Engineer: What surface does this 88-residue minibinder cover? Its target is the ribosomal protein L23/L25 N-terminal domain-containing protein from Boreoeutheria.

The target sequence is MAPKAKKETPAPPKAEAKAKALKAKKAVVKEERPRRNKLDCYAIIKFPLTTESAMKKMEDNTLVSIVDVKASKHQTKQAVKKLYDIDVAKVNTLIRPDGEKKAYVQLAPDYDALDVVDKIGII

The starting binder is NLLYRVTYRMRELFMPDVSEREFPVLYRLMEDFMRHASERNLSRLAAEYADRFIRLTGQSEERRYSFAVFFRLTYRLYMMIYRRLLHQ

A model of the two together, with the target as the first chain:
């Protein structure tokens, strides 16, 4: 059983943002040219990560999401606040080896990350 | 059958490699877990039920803590939804 490692064929390199982002070779995806941010929160917040490590972050009141590599921490914070109607305590980001940006969004103490899971219609 | 739906969706979201054949075992354990769990014993009991799931299914020991987290989060999500329904 192979780990979920790089079995996915990387796409050709894309033009990348500045910030030490590594170009990712991903399978052909429809996002090779992101739209201008007319849809602020949807353009910035691509999708939540649901790995086992991301599940563990839920216990730390932290959402893990893939976001637009060009999005700043401030833009990500505002997008999450608007999209889920919650307060964000802080955002930490890193660039994955595949070039995508991962955001760790810690919610303010009076908000529960599990409530966000419920709000996005998972149940 | 709220618990069934919550457990199934949590499995689809976070543990999709728990197969359809294994899910009945997971759900029976979750059902039993909910009958005995409280905030006081949640962490200890989740670890015990994670061990039970591994023994019954042959899942990897490396995933023990992830299964324990699964039981705890599913408990909390179920309780959160249940309490909201009581206020409707």
């Amino acid at each position: 059983m192979a780990p979920k490692a790089k079995k996915e064929t990387p796409a050709p390199p894309k033009a990348e943002a500045k910030a030490k982002a590594l170009k990712a070779k991903k399978a052909v995806v429809k996002e090779e040219r992101p739209r201008r941010n007319k849809l602020d929160c949807y353009a910035i917040i691509k999708f939540p990560l649901t790995t086992e490590s991301a599940m563990k972050k839920m216990e730390d009141n932290t959402l893990v999401s893939i976001v637009d590599v060009k999005a700043s921490k401030h833009q990500t914070k505002q997008a999450v606040k608007k999209l889920y109607d919650i307060d964000v305590a802080k955002v930490n980001t890193l660039i994955r080896p595949d070039g995508e940006k991962k955001a760790y969004v810690q919610l303010a103490p009076d908000y529960d990350a599990l409530d966000v899971v419920d709000k996005i219609g998972i149940i | 059958n709220l618990l069934y739906r919550v457990t199934y969706r949590m499995r689809e979201l976070f543990m999709p490699d728990v197969s359809e054949r294994e899910f009945p075992v997971l759900y029976r354990l979750m059902e039993d877990f909910m009958r005995h769990a409280s905030e006081r014993n949640l962490s200890r009991l989740a670890a015990e039920y994670a061990d039970r799931f591994i023994r019954l299914t042959g899942q990897s020991e490396e995933r023990r803590y992830s299964f324990a987290v699964f039981f705890r989060l599913t408990y909390r999500l179920y309780m959160m939804i249940y309490r909201r329904l009581l206020h409707q």

Analyst: It covers a largely helical patch where the target's hydrophobic M55, M58, L114 and I122 lie among the acidic E52, E59, D115 and D118. Binder helix 4 lies across the helical part, while helix 1 meets the target's loop residues T50 and I122. Every structure and outcome here is computed, with nothing measured in an assay.

Engineer: Does M15->F with R63->E weaken or strengthen the association?

Analyst: It is predicted to weaken it greatly. Both binder loop residues start out touching target E52, M15 by packing and R63 through a salt bridge. The candidate has no reliable placement. Putting an acid beside E52 plausibly causes repulsion, though the phenylalanine may contribute too.

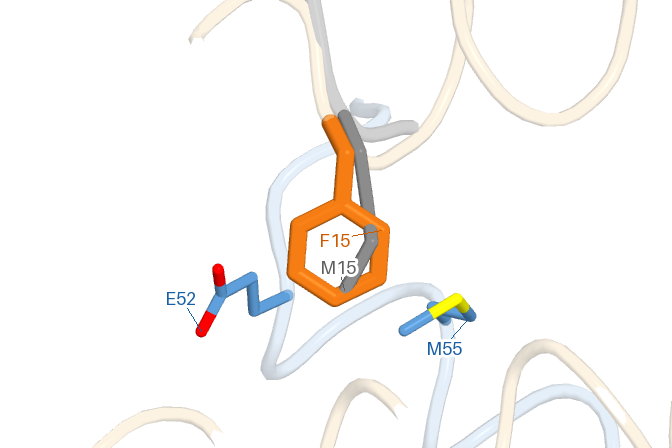
M15->F overlaid on the earlier pose near target E52 and M55, with the old side chain gray, the new one orange and target residues blue. Dashes in these pictures mark polar contacts in a single prediction; the text counts only contacts that most of the models share.

Engineer: Would you expect S66->A to help the binder engage?

Analyst: No, it should hinder engagement. On binder helix 4, S66 hydrogen-bonds to target E52. Alanine still packs there but lacks the hydroxyl, so the missing bond is the likely cost.

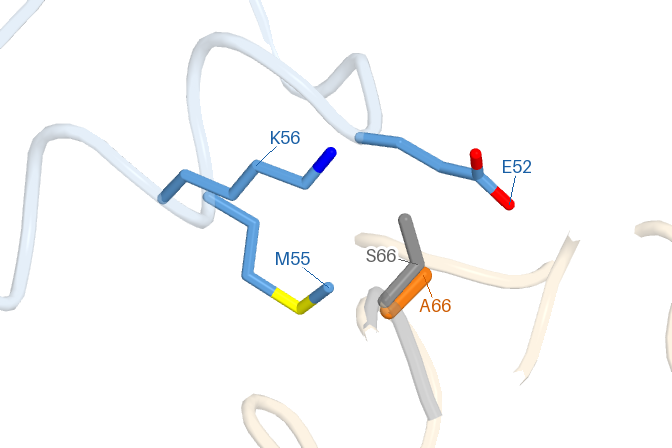
S66->A beside target E52, M55 and K56.

Engineer: Would ordering L13->I give me a better binder?

Analyst: No, a roughly equivalent one is predicted, so leucine stays. In binder helix 1, L13 packs against target T50 and I122, and its backbone hydrogen-bonds to T50. Isoleucine only grazes those residues and V117, but binder F14 and M15 gain contacts with target M58 and M55, respectively, which may compensate.

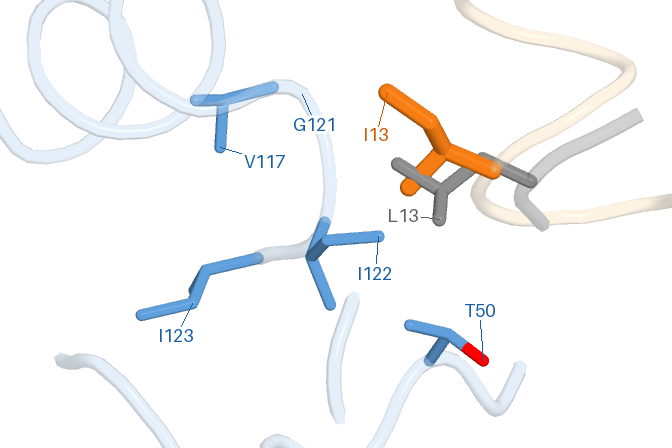
L13->I near target T50, V117 and I122.

Engineer: How does binding shift, if at all, with R9->Y and F14->L?

Analyst: It shifts sharply downward in the prediction. These helix 1 positions originally supply packing, R9 against target I122 and F14 against target T50 and M55. No dependable bound arrangement emerges afterward. Leucine may underfill the ring's space, but the two effects cannot be separated.

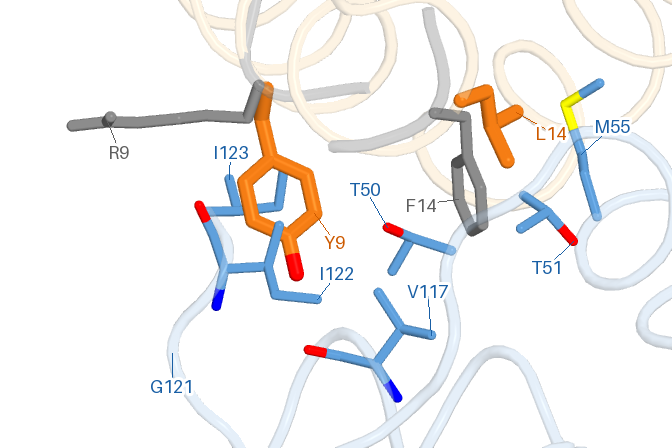
R9->Y and F14->L overlaid on the earlier pose near target T50, M55 and I122.

Engineer: Does R72->K weaken or strengthen the association?

Analyst: It weakens the modelled association. Lysine preserves this helix 4 position's salt bridge to target E59, and binder Y65 gains a hydrogen bond to that same acid, so the contacts don't explain the loss.

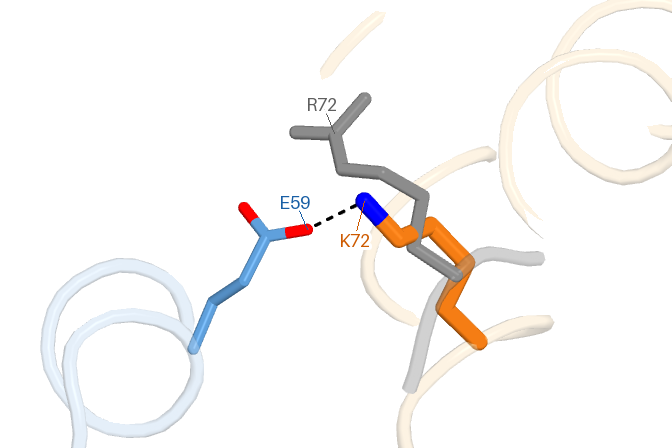
R72->K beside target E59.

Engineer: Should L77->I help engagement?

Analyst: No, it should hinder it severely. L77, in binder helix 4, only brushes target L114 and D118, yet the candidate cannot be placed with confidence. Such light contacts explain little; perhaps the beta-branched isoleucine suits the helix less well.

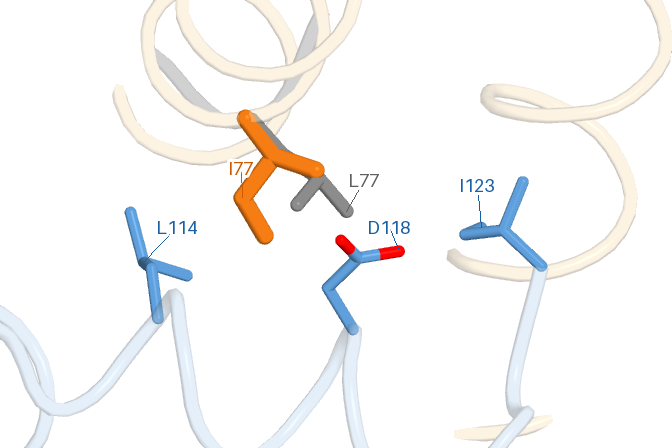
L77->I overlaid on the earlier pose near target L114, D118 and I123.

Engineer: Would R5->E with F14->L be a better binder to order?

Analyst: No, it is predicted to be far worse. In binder helix 1, R5 hardly reaches target I123, while F14 rests on target T50 and M55. The new contacts are uncertain. Both candidates containing F14->L fare badly, which casts suspicion on it without isolating it.

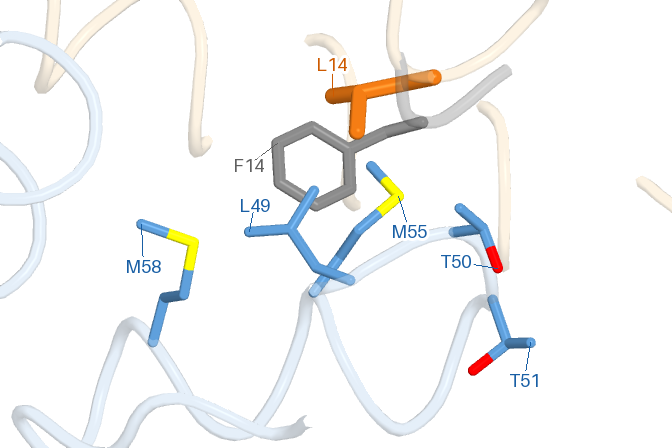
F14->L near target T50, M55 and M58.

Engineer: Can you tell me how binding shifts with R63->N?

Analyst: Predicted binding falls steeply, leaving no trustworthy pose. Asparagine is shorter and neutral, so it cannot reproduce this binder loop's salt bridge to target E52. That suggests losing the arginine could also account for the earlier result with R63->E.

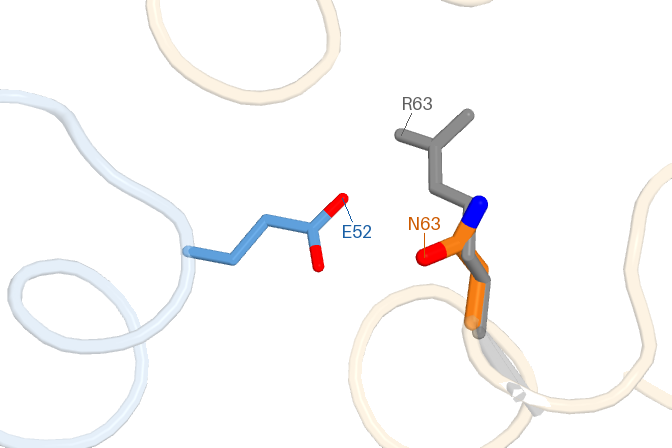
R63->N overlaid on the earlier pose beside target E52.

Engineer: Do P24->A and F70->L together weaken or strengthen the association?

Analyst: They are predicted to strengthen it, and both enter the best design so far. Position 24, in binder helix 2, has no lasting target contact before or after. Position 70, in helix 4, packs against target M55 either way. Alanine might steady its helix, or leucine might fit better, but the contacts don't settle it.

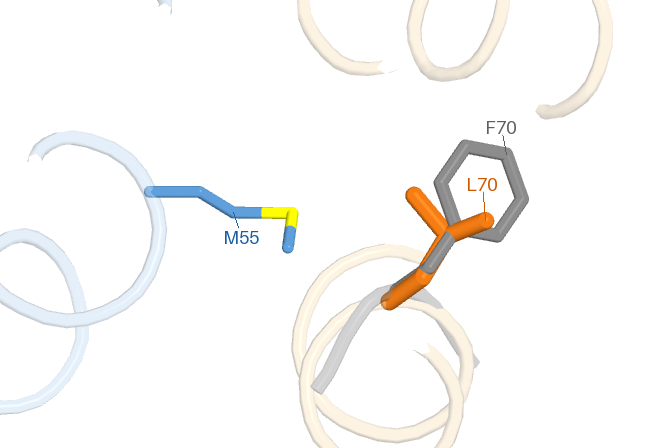
F70->L beside target M55.

Engineer: Would you expect L73->Y to help that design engage?

Analyst: No, it should hinder engagement greatly. From binder helix 4, L73 nestles among target M55, M58, E59 and L114. With tyrosine, no convincing complex forms, possibly because the larger ring and its hydroxyl fit this mostly hydrophobic spot poorly.

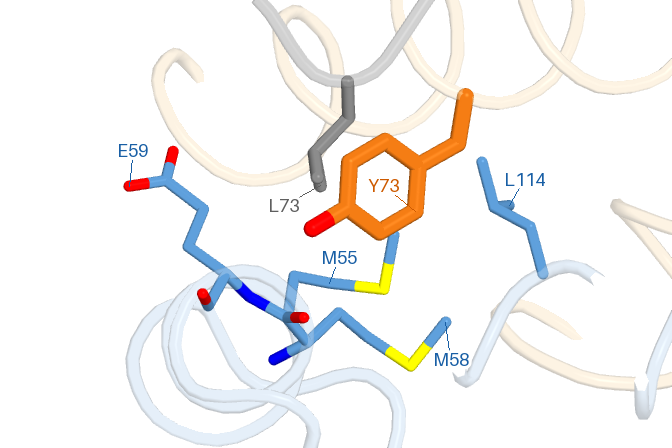
L73->Y among target M55, M58, E59 and L114.

Engineer: Would ordering M15->L with L73->R improve on what I have?

Analyst: No, expect a far worse binder. Binder M15 packs against target E52 and L73 against the methionine patch, whereas their replacements have no reliable placement. Burying a charge at 73 is a plausible cause, and both bulkier residues tried there fare badly, although M15->L may share the blame.

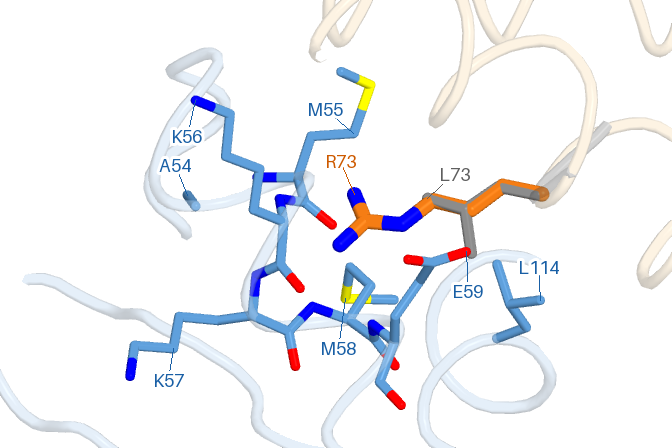
L73->R overlaid on the earlier pose near target M55, M58, E59 and L114.

Engineer: How does binding shift, if at all, with L13->R?

Analyst: It shifts upward in the prediction, so R13 is carried forward. It keeps the backbone bond to target T50 and trades leucine's packing for a hydrogen bond to the backbone of target I122 and contact with I123. Elsewhere, binder F14 and L77 gain packing while S66 and L73 lose some. Arginine's reach and charge probably suit the target's C-terminal end.

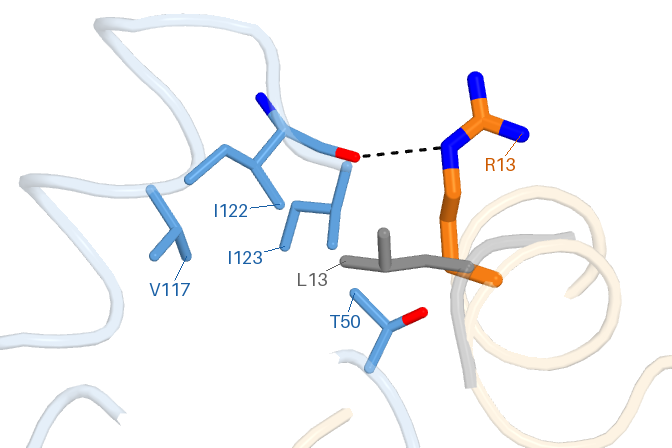
L13->R near target T50, I122 and I123.

Engineer: Does R76->Y weaken or strengthen the association?

Analyst: It weakens it greatly, as modelled. In the best design so far, R76 on helix 4 forms a salt bridge with target D112 and lies against L114. Tyrosine cannot supply that charge, which may be why the candidate finds no clear pose.

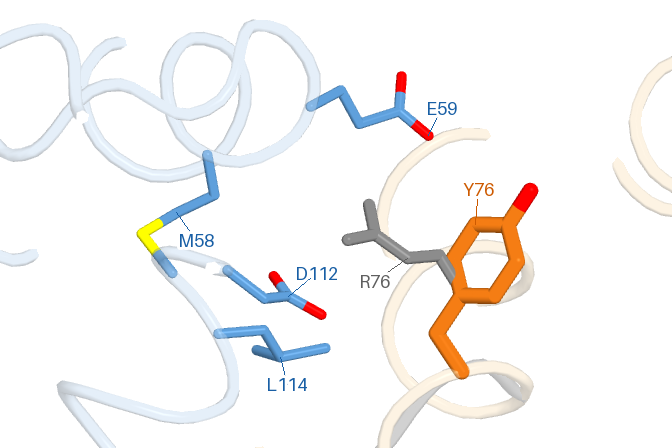
R76->Y overlaid on the earlier pose near target D112 and L114.

Engineer: Would you expect R76->M to help?

Analyst: No, it should hinder engagement badly, again with uncertain placement. Methionine could in principle pack against target L114, but cannot pair with D112. With both an aromatic and a flexible neutral replacement faring poorly, positive charge seems important here.

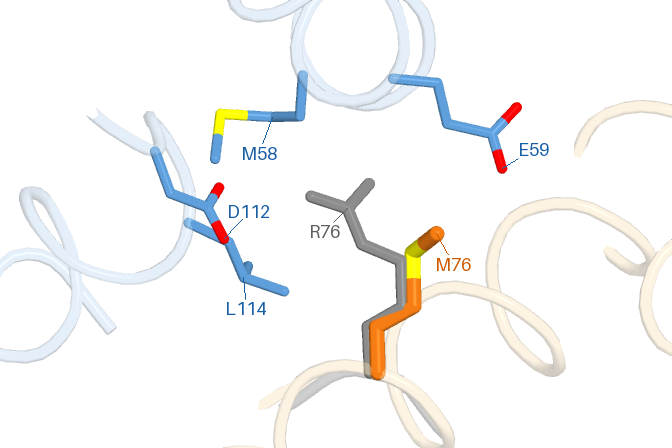
R76->M overlaid on the earlier pose near target D112 and L114.

Engineer: Would ordering R13->E with R72->K give me a better binder?

Analyst: No, a much worse one is predicted. Binder E13 hydrogen-bonds to target T50 but loses arginine's contacts with I122 and I123. Binder K72 still pairs with target E59, while L73 loses contact with it. Added packing by binder F14, M15 and S66 evidently does not compensate. R72->K was unfavorable alone, so the loss cannot all be assigned to E13.

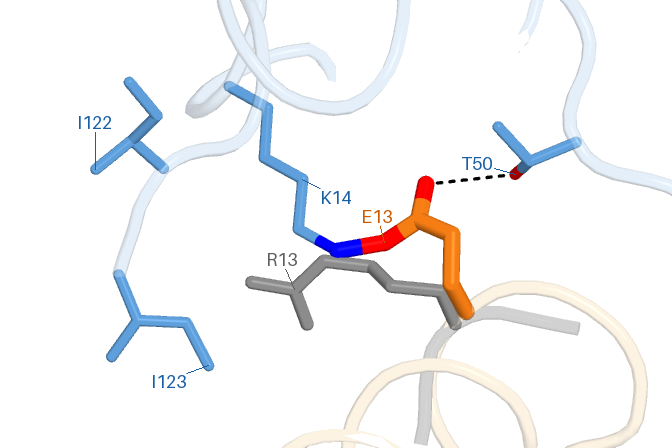
R13->E near target K14, T50, I122 and I123.

Engineer: Can you tell me how binding shifts with I81->R?

Analyst: Computed binding shifts upward, and the substitution is kept. On binder helix 4, I81 only skims target D118. Arginine packs against it and forms a salt bridge, a likely source of the gain. Binder F14 and S66 also gain packing with target M58 and E52, respectively, while binder L77 loses contact with target L114.

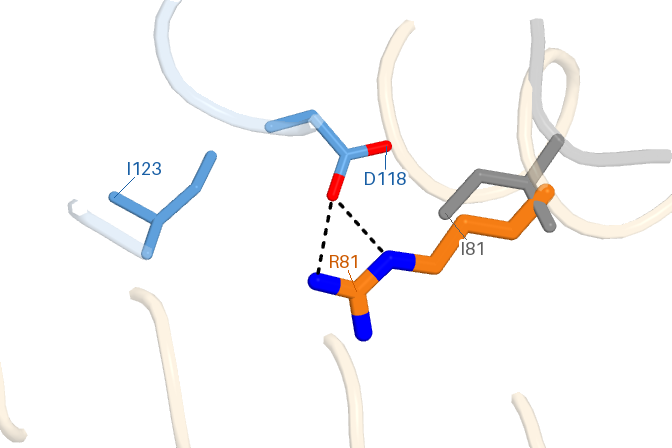
I81->R near target D118 and I123.

Engineer: Which design is best overall?

Analyst: The one carrying L13->R, P24->A, F70->L and I81->R, which is predicted to be far better than the start and has a confidently modelled interface.

Its sequence is NLLYRVTYRMRERFMPDVSEREFAVLYRLMEDFMRHASERNLSRLAAEYADRFIRLTGQSEERRYSFAVLFRLTYRLYMMRYRRLLHQ

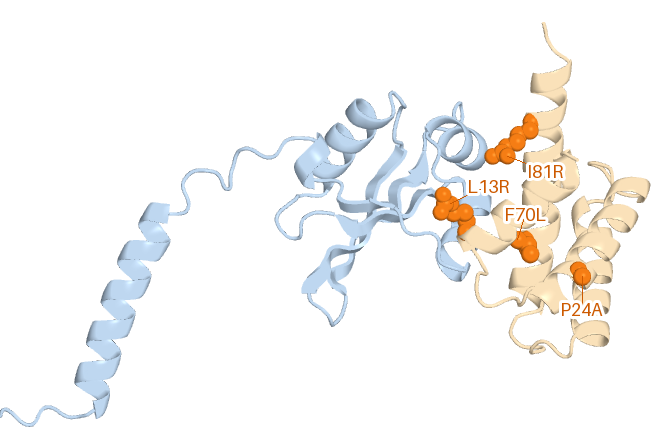
The final complex, with the target pale blue, the binder pale orange and side chains that differ from the start as orange spheres.

Engineer: So what does this target want from a binder?

Analyst: The predictions favor a hydrophobic center bordered by arginines. Binder F14, V69, L70 and L73 cover target M55, with F14 and L73 also reaching M58. Around them, binder R63 pairs with target E52, R72 with E59, R81 with D118, and R84 with D115 and D118. Binder S66 offers a hydroxyl to target E52, and binder R13 reaches the target's C-terminal residues. Arginine is also favored at binder position 76, although the final model shows only its packing against target L114. The roles of binder V69 and R84 rest on contacts alone.

The predictions argue against neutral replacements at binder positions 63 and 76, removing the hydroxyl at 66, and adding bulk at 73. Less directly, they disfavor an acid at 13 and leucine at 14. Even conservative substitutions deserve caution, since R72->K and L77->I both lower predicted binding.